Engineer: How does a nanobody grip a patch of leucines and exposed tryptophans with charged groups along its rim? That is the problem posed by this DUF4143 domain-containing protein from Pyrococcus furiosus.

The target sequence is: MLTLTFLHNDGVKDTGHRIENIVALELLRRKYYQEPRLEIRYWMDSKGEVDFVVLTGFEVKELIQVSYSIDDIETKQREVGALLRASRLLKCNNLTVVTWDYEGTEVYKGKRVRFVPLWKWLLG

The starting nanobody is: QVQLVESGGGLVQAGGSLRLSCAASGFTSSLLIYWWYRQAPGKEREWVAAITSIGGRTWYADSVKGRFTISRDNAKNTVYLQMNSLKPEDTAVYYCNVRDFGRGGVIYDYWGQGTQVTVSA

In silico complex, binder last:
């Protein structure tokens, strides 16, 4: 059983990192046990970043943000904005935000963004 | 020291109600999901309902939607399953589970010993 070494816990920032680590470990598990050709990367530009870029060969299969909560509109706009910019550049319309407990699908500039709570996302 | 103690099971006639309780103690993490599972004789264990420790969001299996309600008392660290309109098919051992999304990115599952619910025709 792989245990990450992040030892700090001081609120919402730490909570987001804990969820991100869980998602990273699950993507690695899917790579090693189900789809060995997957690559897991990150993406960034001058305005922000996307936590996980999942690809096979040269095809980007999914873009994943991790956000504990999307209650704050500025945070939500920043996270979704980065997904939309990465979507255009990387030519991927499979856009996911993994959250603690928010579930929904929302449309931004003609693109669907799925919000999936962590427990449900872990089911596949 | 993590402990989960279920109570409230018993024998009830079809159409009746029961409320199950799960007293949870010893958790230091704030990222927990509380589950009720059940297992009927000869069948696999299946989830029934879930509630998050933060936010209080709930989910239900299709077979119990509209009849069962999961809730949580934050002050007592106790999770409840209110079961209404009970059917013989609801007969099972009911288990409390806590899924702890702990530090270091590791997920831990903790289980109670279970409480029997028997619904007679």
């Amino acid at each position: 059983m792989l245990t990450l070494t992040f030892l700090h816990n001081d609120g919402v920032k730490d909570t987001g990192h804990r969820i991100e680590n869980i998602v990273a470990l699950e993507l690695l598990r899917r790579k090693y046990y189900q789809e060995p050709r997957l690559e897991i990367r990150y993406w960034m530009d001058s305005k922000g970043e996307v936590d996980f870029v999942v690809l096979t060969g040269f095809e980007v299969k999914e873009l994943i943000q991790v956000s504990y909560s999307i209650d704050d509109i500025e945070t939500k706009q920043r996270e979704v904005g980065a997904l939309l910019r990465a979507s255009r550049l990387l030519k991927c319309n499979n856009l996911t935000v993994v959250t603690w407990d928010y579930e929904g699908t929302e449309v931004y500039k003609g693109k669907r963004v799925r919000f999936v709570p962590l427990w449900k996302w872990l089911l596949g | 020291q993590v402990q989960l103690v279920e109570s409230g099971g018993g024998l009830v006639q079809a159409g009746g109600s029961l409320r199950l309780s799960c007293a949870a103690s010893g958790f230091t993490s704030s990222l927990l999901i509380y589950w009720w599972y059940r297992q009927a004789p000869g069948k696999e264990r299946e989830w029934v309902a879930a509630i998050t420790s933060i936010g209080g969001r709930t989910w239900y299996a299709d077979s119990v939607k509209g009849r069962f309600t999961i809730s949580r008392d934050n002050a007592k660290n106790t999770v409840y399953l209110q079961m209404n309109s009970l059917k013989p098919e609801d007969t099972a051992v009911y288990y409390c589970n806590v899924r702890d999304f702990g530090r270091g990115g590791v997920i831990y599952d903790y289980w109670g010993q279970g409480t029997q619910v028997t619904v007679s025709a």

Analyst: It has to cover the nonpolar surface while accommodating the polar edge. The target's helices supply R18, I22, L25, L118, W119 and L122, and its loops add W100, D101 and E103. Numbering runs sequentially along each chain, with no antibody scheme. All structures and outcomes here are computed predictions, not measurements.

Engineer: The first step is G102R in the binder's CDR3, where the glycine only grazes target R18. What happens?

Analyst: Predicted affinity increases, so R102 enters the working design. The arginine lies at the fringe of target R18 and I22, and such light contact doesn't explain the gain.

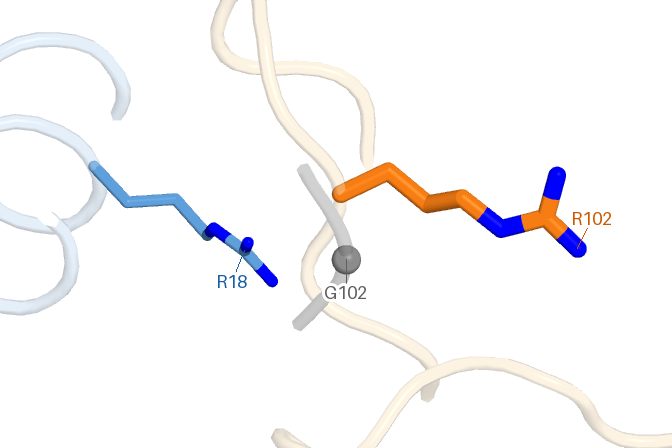
G102R beside target R18, with the old side chain gray, the new one orange and target residues blue. Dashes in these pictures mark polar contacts in a single prediction; the text follows the consensus of the predictions, so the two can differ.

Engineer: What about G105Q? This CDR3 glycine brushes target N21, I22 and L25.

Analyst: The modelled interaction gets much weaker, and the change is dropped. No reliable binding position emerges. The loop may need glycine's small size or unusual backbone freedom.

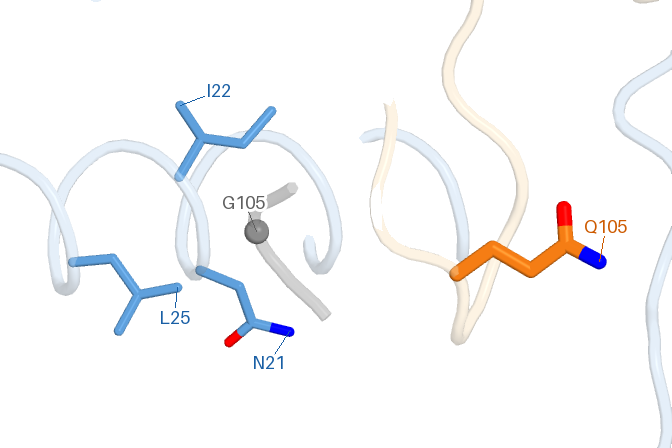
G105Q overlaid on the earlier pose, with target N21, I22 and L25.

Engineer: L32F enlarges a CDR1 residue that has only glancing contact with target W100.

Analyst: That is predicted to be beneficial, and F32 is kept. The ring hardly reaches W100 either. It might support the binder's own loop, though the contacts can't show that.

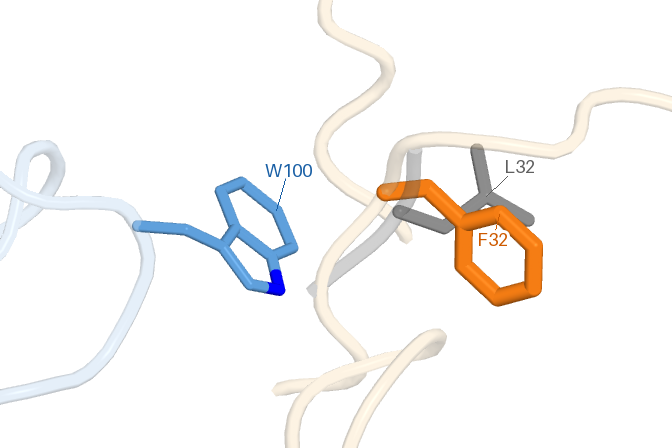
L32F near target W100.

Engineer: Now F101I in CDR3. The phenylalanine rests against target I22, W100, L118 and L122, and its backbone hydrogen-bonds to R18.

Analyst: It comes out far behind in the prediction, so F101 stays. The model cannot place the variant with confidence. Isoleucine is also hydrophobic, but its shorter, branched shape probably cannot fill the space a flat ring spans.

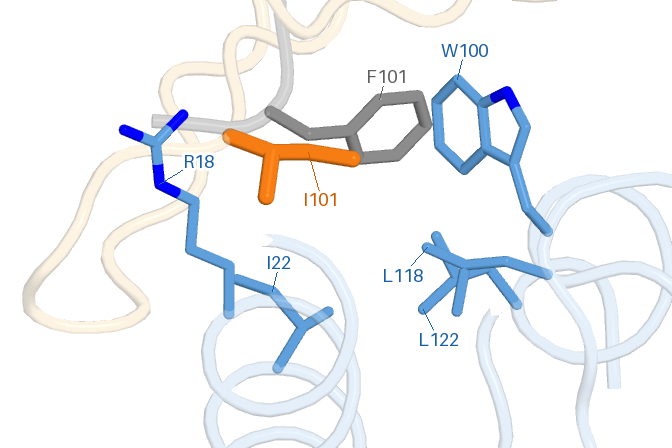
F101I among target R18, I22, W100, L118 and L122.

Engineer: And R103T? This CDR3 arginine forms a salt bridge with target D14 and lies against R18, despite their like charges.

Analyst: Predicted affinity decreases sharply, leaving the pose uncertain, and R103 is retained. Threonine removes the like charge, but presumably lacks the reach to lie along R18 and cannot make the salt bridge.

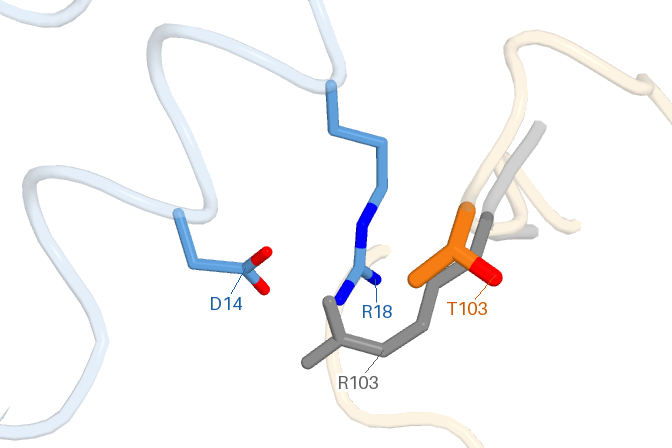
R103T with target D14 and R18.

Engineer: Take W59R+R103W. Binder W59 in CDR2 covers target D101, P117 and W119, while R103 still meets D14 and R18.

Analyst: The pair is predicted to be strongly deleterious and is discarded. There is no dependable pose to inspect. A broad aromatic face is lost at one position and a long charged chain at the other, and either could be responsible.

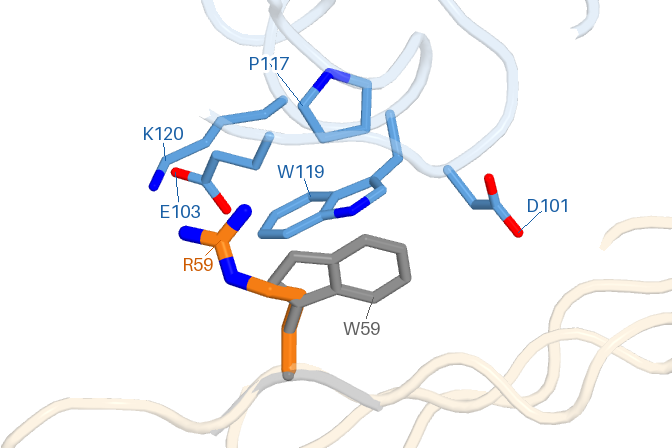
W59R overlaid on the earlier pose, with target D101, E103, P117 and W119.

Engineer: G105Q comes up again, now with F32 present. The glycine still skims target N21, I22 and L25.

Analyst: Again the modelled interaction is far weaker, with no settled pose, so G105 stays. The CDR1 change apparently does nothing to make glutamine acceptable here.

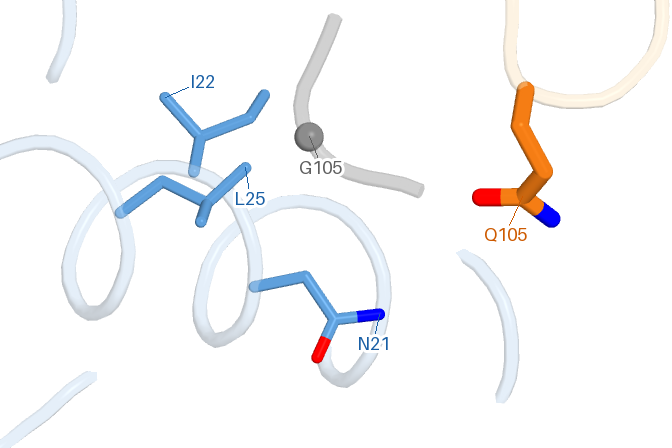
G105Q overlaid on the earlier pose, beside target N21, I22 and L25.

Engineer: How about T52V+R99K? Binder T52 in CDR2 sits against target W100, and R99 in CDR3 has no steady target contact.

Analyst: This pair comes out ahead in the prediction, and both changes carry forward. V52 meets target W119 as well as W100, K99 just reaches L122, and binder W35 gains contact with L122. Swapping threonine's hydroxyl for a methyl plausibly suits the two tryptophans, but neither change can be credited alone.

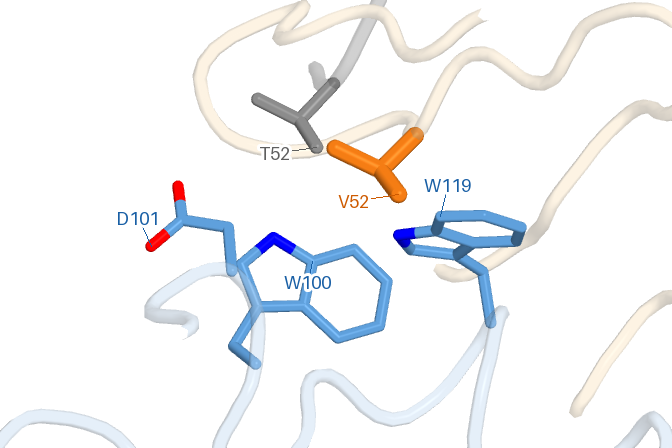
T52V with target W100, D101 and W119.

Engineer: Next is I54M+G105Y. Binder I54 in CDR2 leans on target W100 and hydrogen-bonds to it through the backbone. G105 is just within reach of L25.

Analyst: Together they are predicted to be very harmful, and neither is kept. M54 preserves the W100 contacts and adds target Y68, Y105 only grazes L25, and binder V52 loses W119. That loss may matter, as may replacing the glycine, but the causes can't be separated. An added contact is no guarantee of a better prediction.

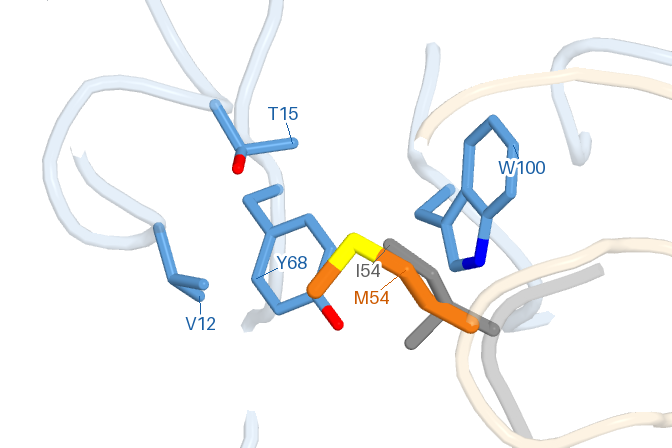
I54M with target V12, T15, Y68 and W100.

Engineer: What does V52W do? The valine is nestled against target W100 and W119.

Analyst: The modelled interaction gets much weaker, and V52 remains. The variant finds no convincing placement, probably because an indole is too bulky for a space that accommodates threonine or valine.

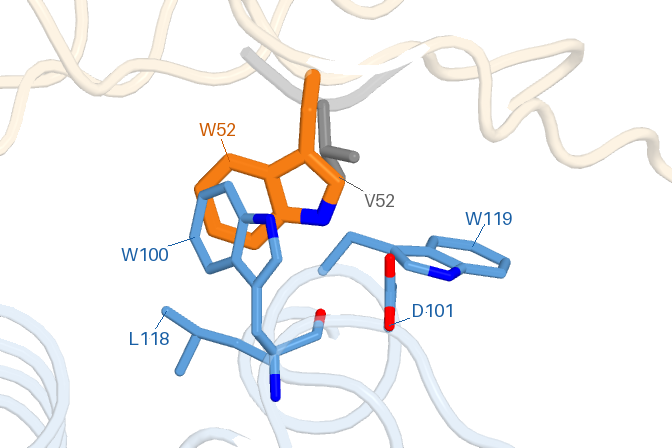
V52W overlaid on the earlier pose, with target W100, D101, L118 and W119.

Engineer: L31H puts a polar ring in CDR1, where leucine lies against target R18 and W100.

Analyst: Predicted affinity falls steeply, so L31 stays. H31 keeps contact with W100 and hydrogen-bonds to R18, but binder F101 loses its backbone bond to R18, and V52 loses W119. Histidine may draw R18 away from a more useful partner.

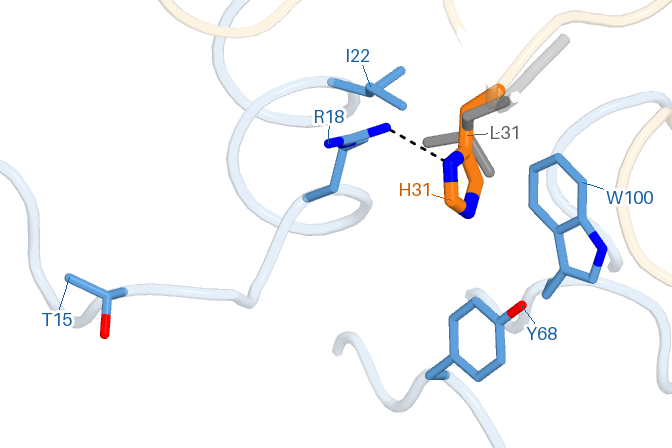
L31H with target T15, R18, I22, Y68 and W100.

Engineer: Then F32W, at the CDR1 position where phenylalanine scarcely meets target W100?

Analyst: The modelled interaction gets stronger, and W32 joins the working design. Contact with W100 is still marginal. Both increases in size here are favored, perhaps through shaping the binder's loop, but the target contacts don't account for it.

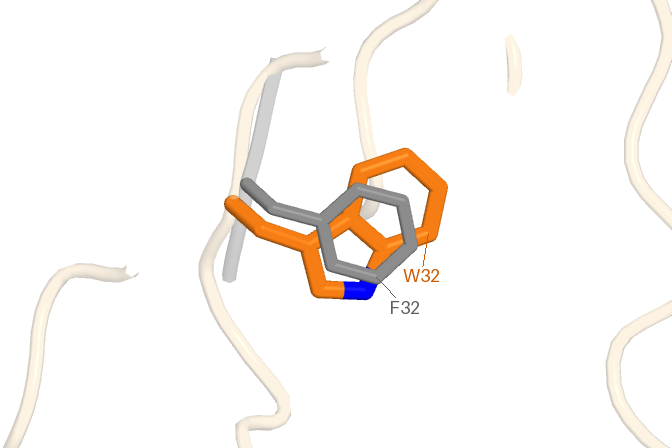
F32W, with no target residue close enough to be drawn.

Engineer: Consider S53E+I107T. Binder S53 in CDR2 brushes target W100, and I107 in CDR3 rests on I22 and L25.

Analyst: The variant falls far behind in the prediction and is set aside. Its pose is unresolved. Threonine offers less nonpolar surface to I22 and L25, while glutamate adds bulk and charge near W100. Either might be costly.

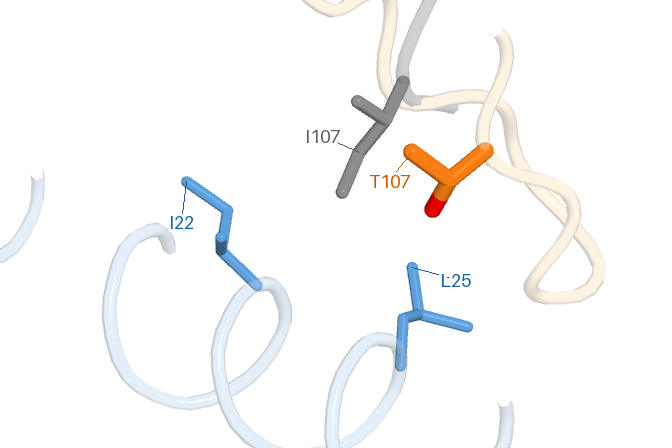
I107T overlaid on the earlier pose, with target I22 and L25.

Engineer: What about F101I+G105Y? Binder F101 contacts target I22, L118 and L122 and bonds to R18 through its backbone. G105 grazes L25.

Analyst: That is predicted to be highly deleterious, with no trustworthy pose, and both are dropped. F101I already produces a large predicted loss alone, so this says little about the tyrosine.

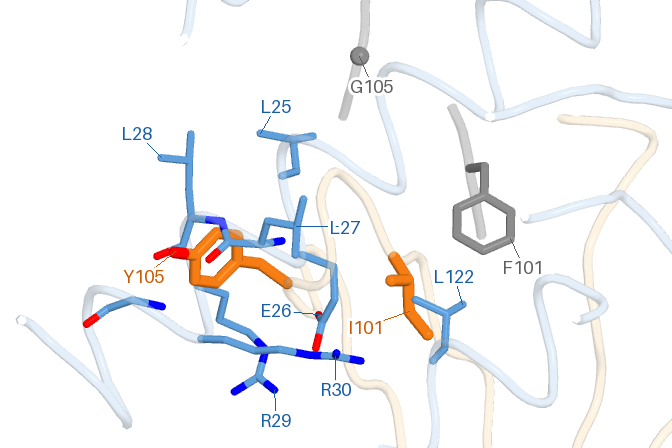
F101I+G105Y overlaid on the earlier pose, with target residues including L25, R29 and L122.

Engineer: W59L keeps that CDR2 position hydrophobic. The tryptophan currently lies across target D101 and W119.

Analyst: Predicted affinity decreases greatly, and W59 is retained. The model no longer settles on a binding position. This change stands alone, so it suggests that the indole's breadth matters beyond simple hydrophobicity.

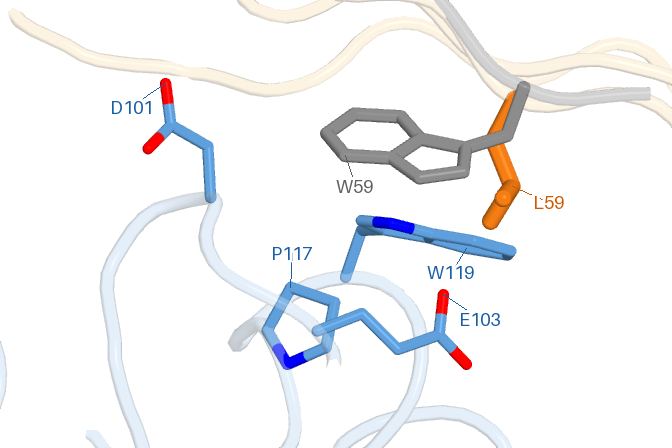
W59L overlaid on the earlier pose, with target D101, E103, P117 and W119.

Engineer: V52I+I107V adds one carbon and removes another. Binder V52 touches target W100 and W119, and I107 touches I22 and L25.

Analyst: Conservative as they look, together they make the modelled interaction much weaker, and neither carries forward. The placement is doubtful. I52 might crowd the tryptophans, or V107 might fall short of the helix.

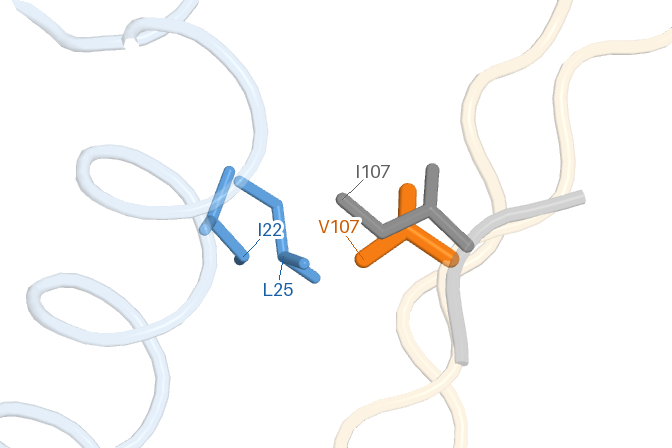
I107V overlaid on the earlier pose, with target I22 and L25.

Engineer: How does I33Y+W59M fare? Binder I33 in CDR1 fits against target W100, L118 and W119, and W59 covers D101 and W119.

Analyst: It is predicted to be severely harmful, so both original residues stay. No credible pose remains. Methionine lacks the indole's face, as leucine does, and tyrosine may overfill position 33, though its own effect is unknown.

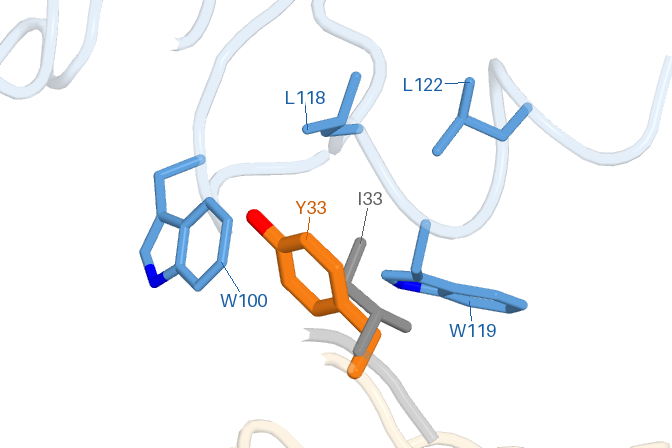
I33Y overlaid on the earlier pose, with target W100, L118, W119 and L122.

Engineer: And S53H+I107V? The binder's serine is at the edge of target W100, and its isoleucine lies on I22 and L25.

Analyst: This comes out far behind in the prediction, without a reliable pose, and is not adopted. Every variant that shortens I107 does badly, which hints that its reach matters, but each also alters CDR2.

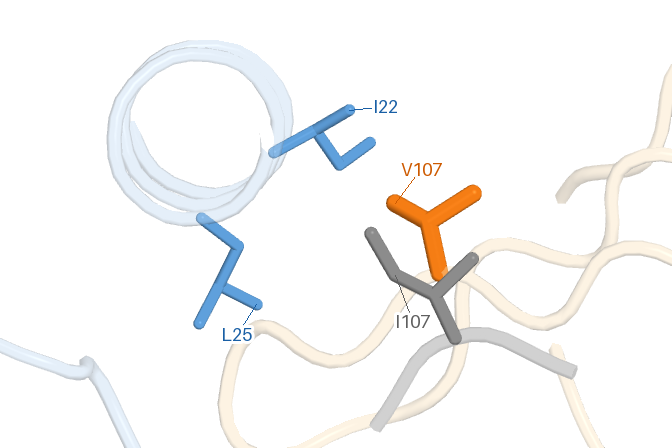
I107V overlaid on the earlier pose, beside target I22 and L25.

Engineer: Which design is best overall?

Analyst: The working design, carrying L32W+T52V+R99K+G102R relative to the start. It comes out far ahead of the starting nanobody in the prediction, and its interface is modelled with confidence.

Its sequence is: QVQLVESGGGLVQAGGSLRLSCAASGFTSSLWIYWWYRQAPGKEREWVAAIVSIGGRTWYADSVKGRFTISRDNAKNTVYLQMNSLKPEDTAVYYCNVKDFRRGGVIYDYWGQGTQVTVSA

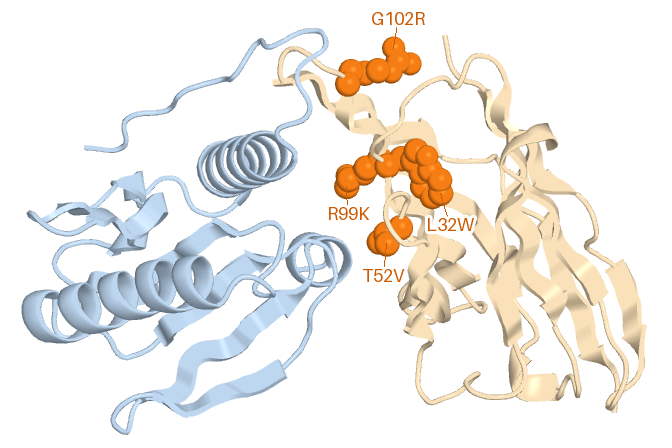
The final complex, with the target pale blue, the binder pale orange and side chains that differ from the start as orange spheres.

Engineer: So what does this target want from a binder?

Analyst: The predictions favor closely fitted nonpolar side chains around target W100 and W119. Binder L31, I33, V52 and I54 meet W100, and I54 adds a backbone hydrogen bond. W35 and the framework residues Y37 and W47 extend the contact to target L123, while R57 hydrogen-bonds to the backbone of target D101.

Single changes give the clearest guidance. They favor a broad aromatic at binder position 59 over target D101 and W119, phenylalanine at 101 against I22, L118 and L122, and leucine at 31 beside R18. They also favor a compact residue at 52 and glycine at 105. Arginine is preferred at 103, although its salt bridge to target D14 is absent from the final model. A large aromatic at 32 and arginine at 102 help in the prediction despite little target contact. The case for K99, and for isoleucine at 107 over target I22 and L25, rests only on paired changes.

The predictions argue against shrinking the aromatics at 59 and 101, crowding 52, shortening 103, replacing the glycine at 105, or gaining a polar contact at the expense of the backbone bond between binder F101 and target R18.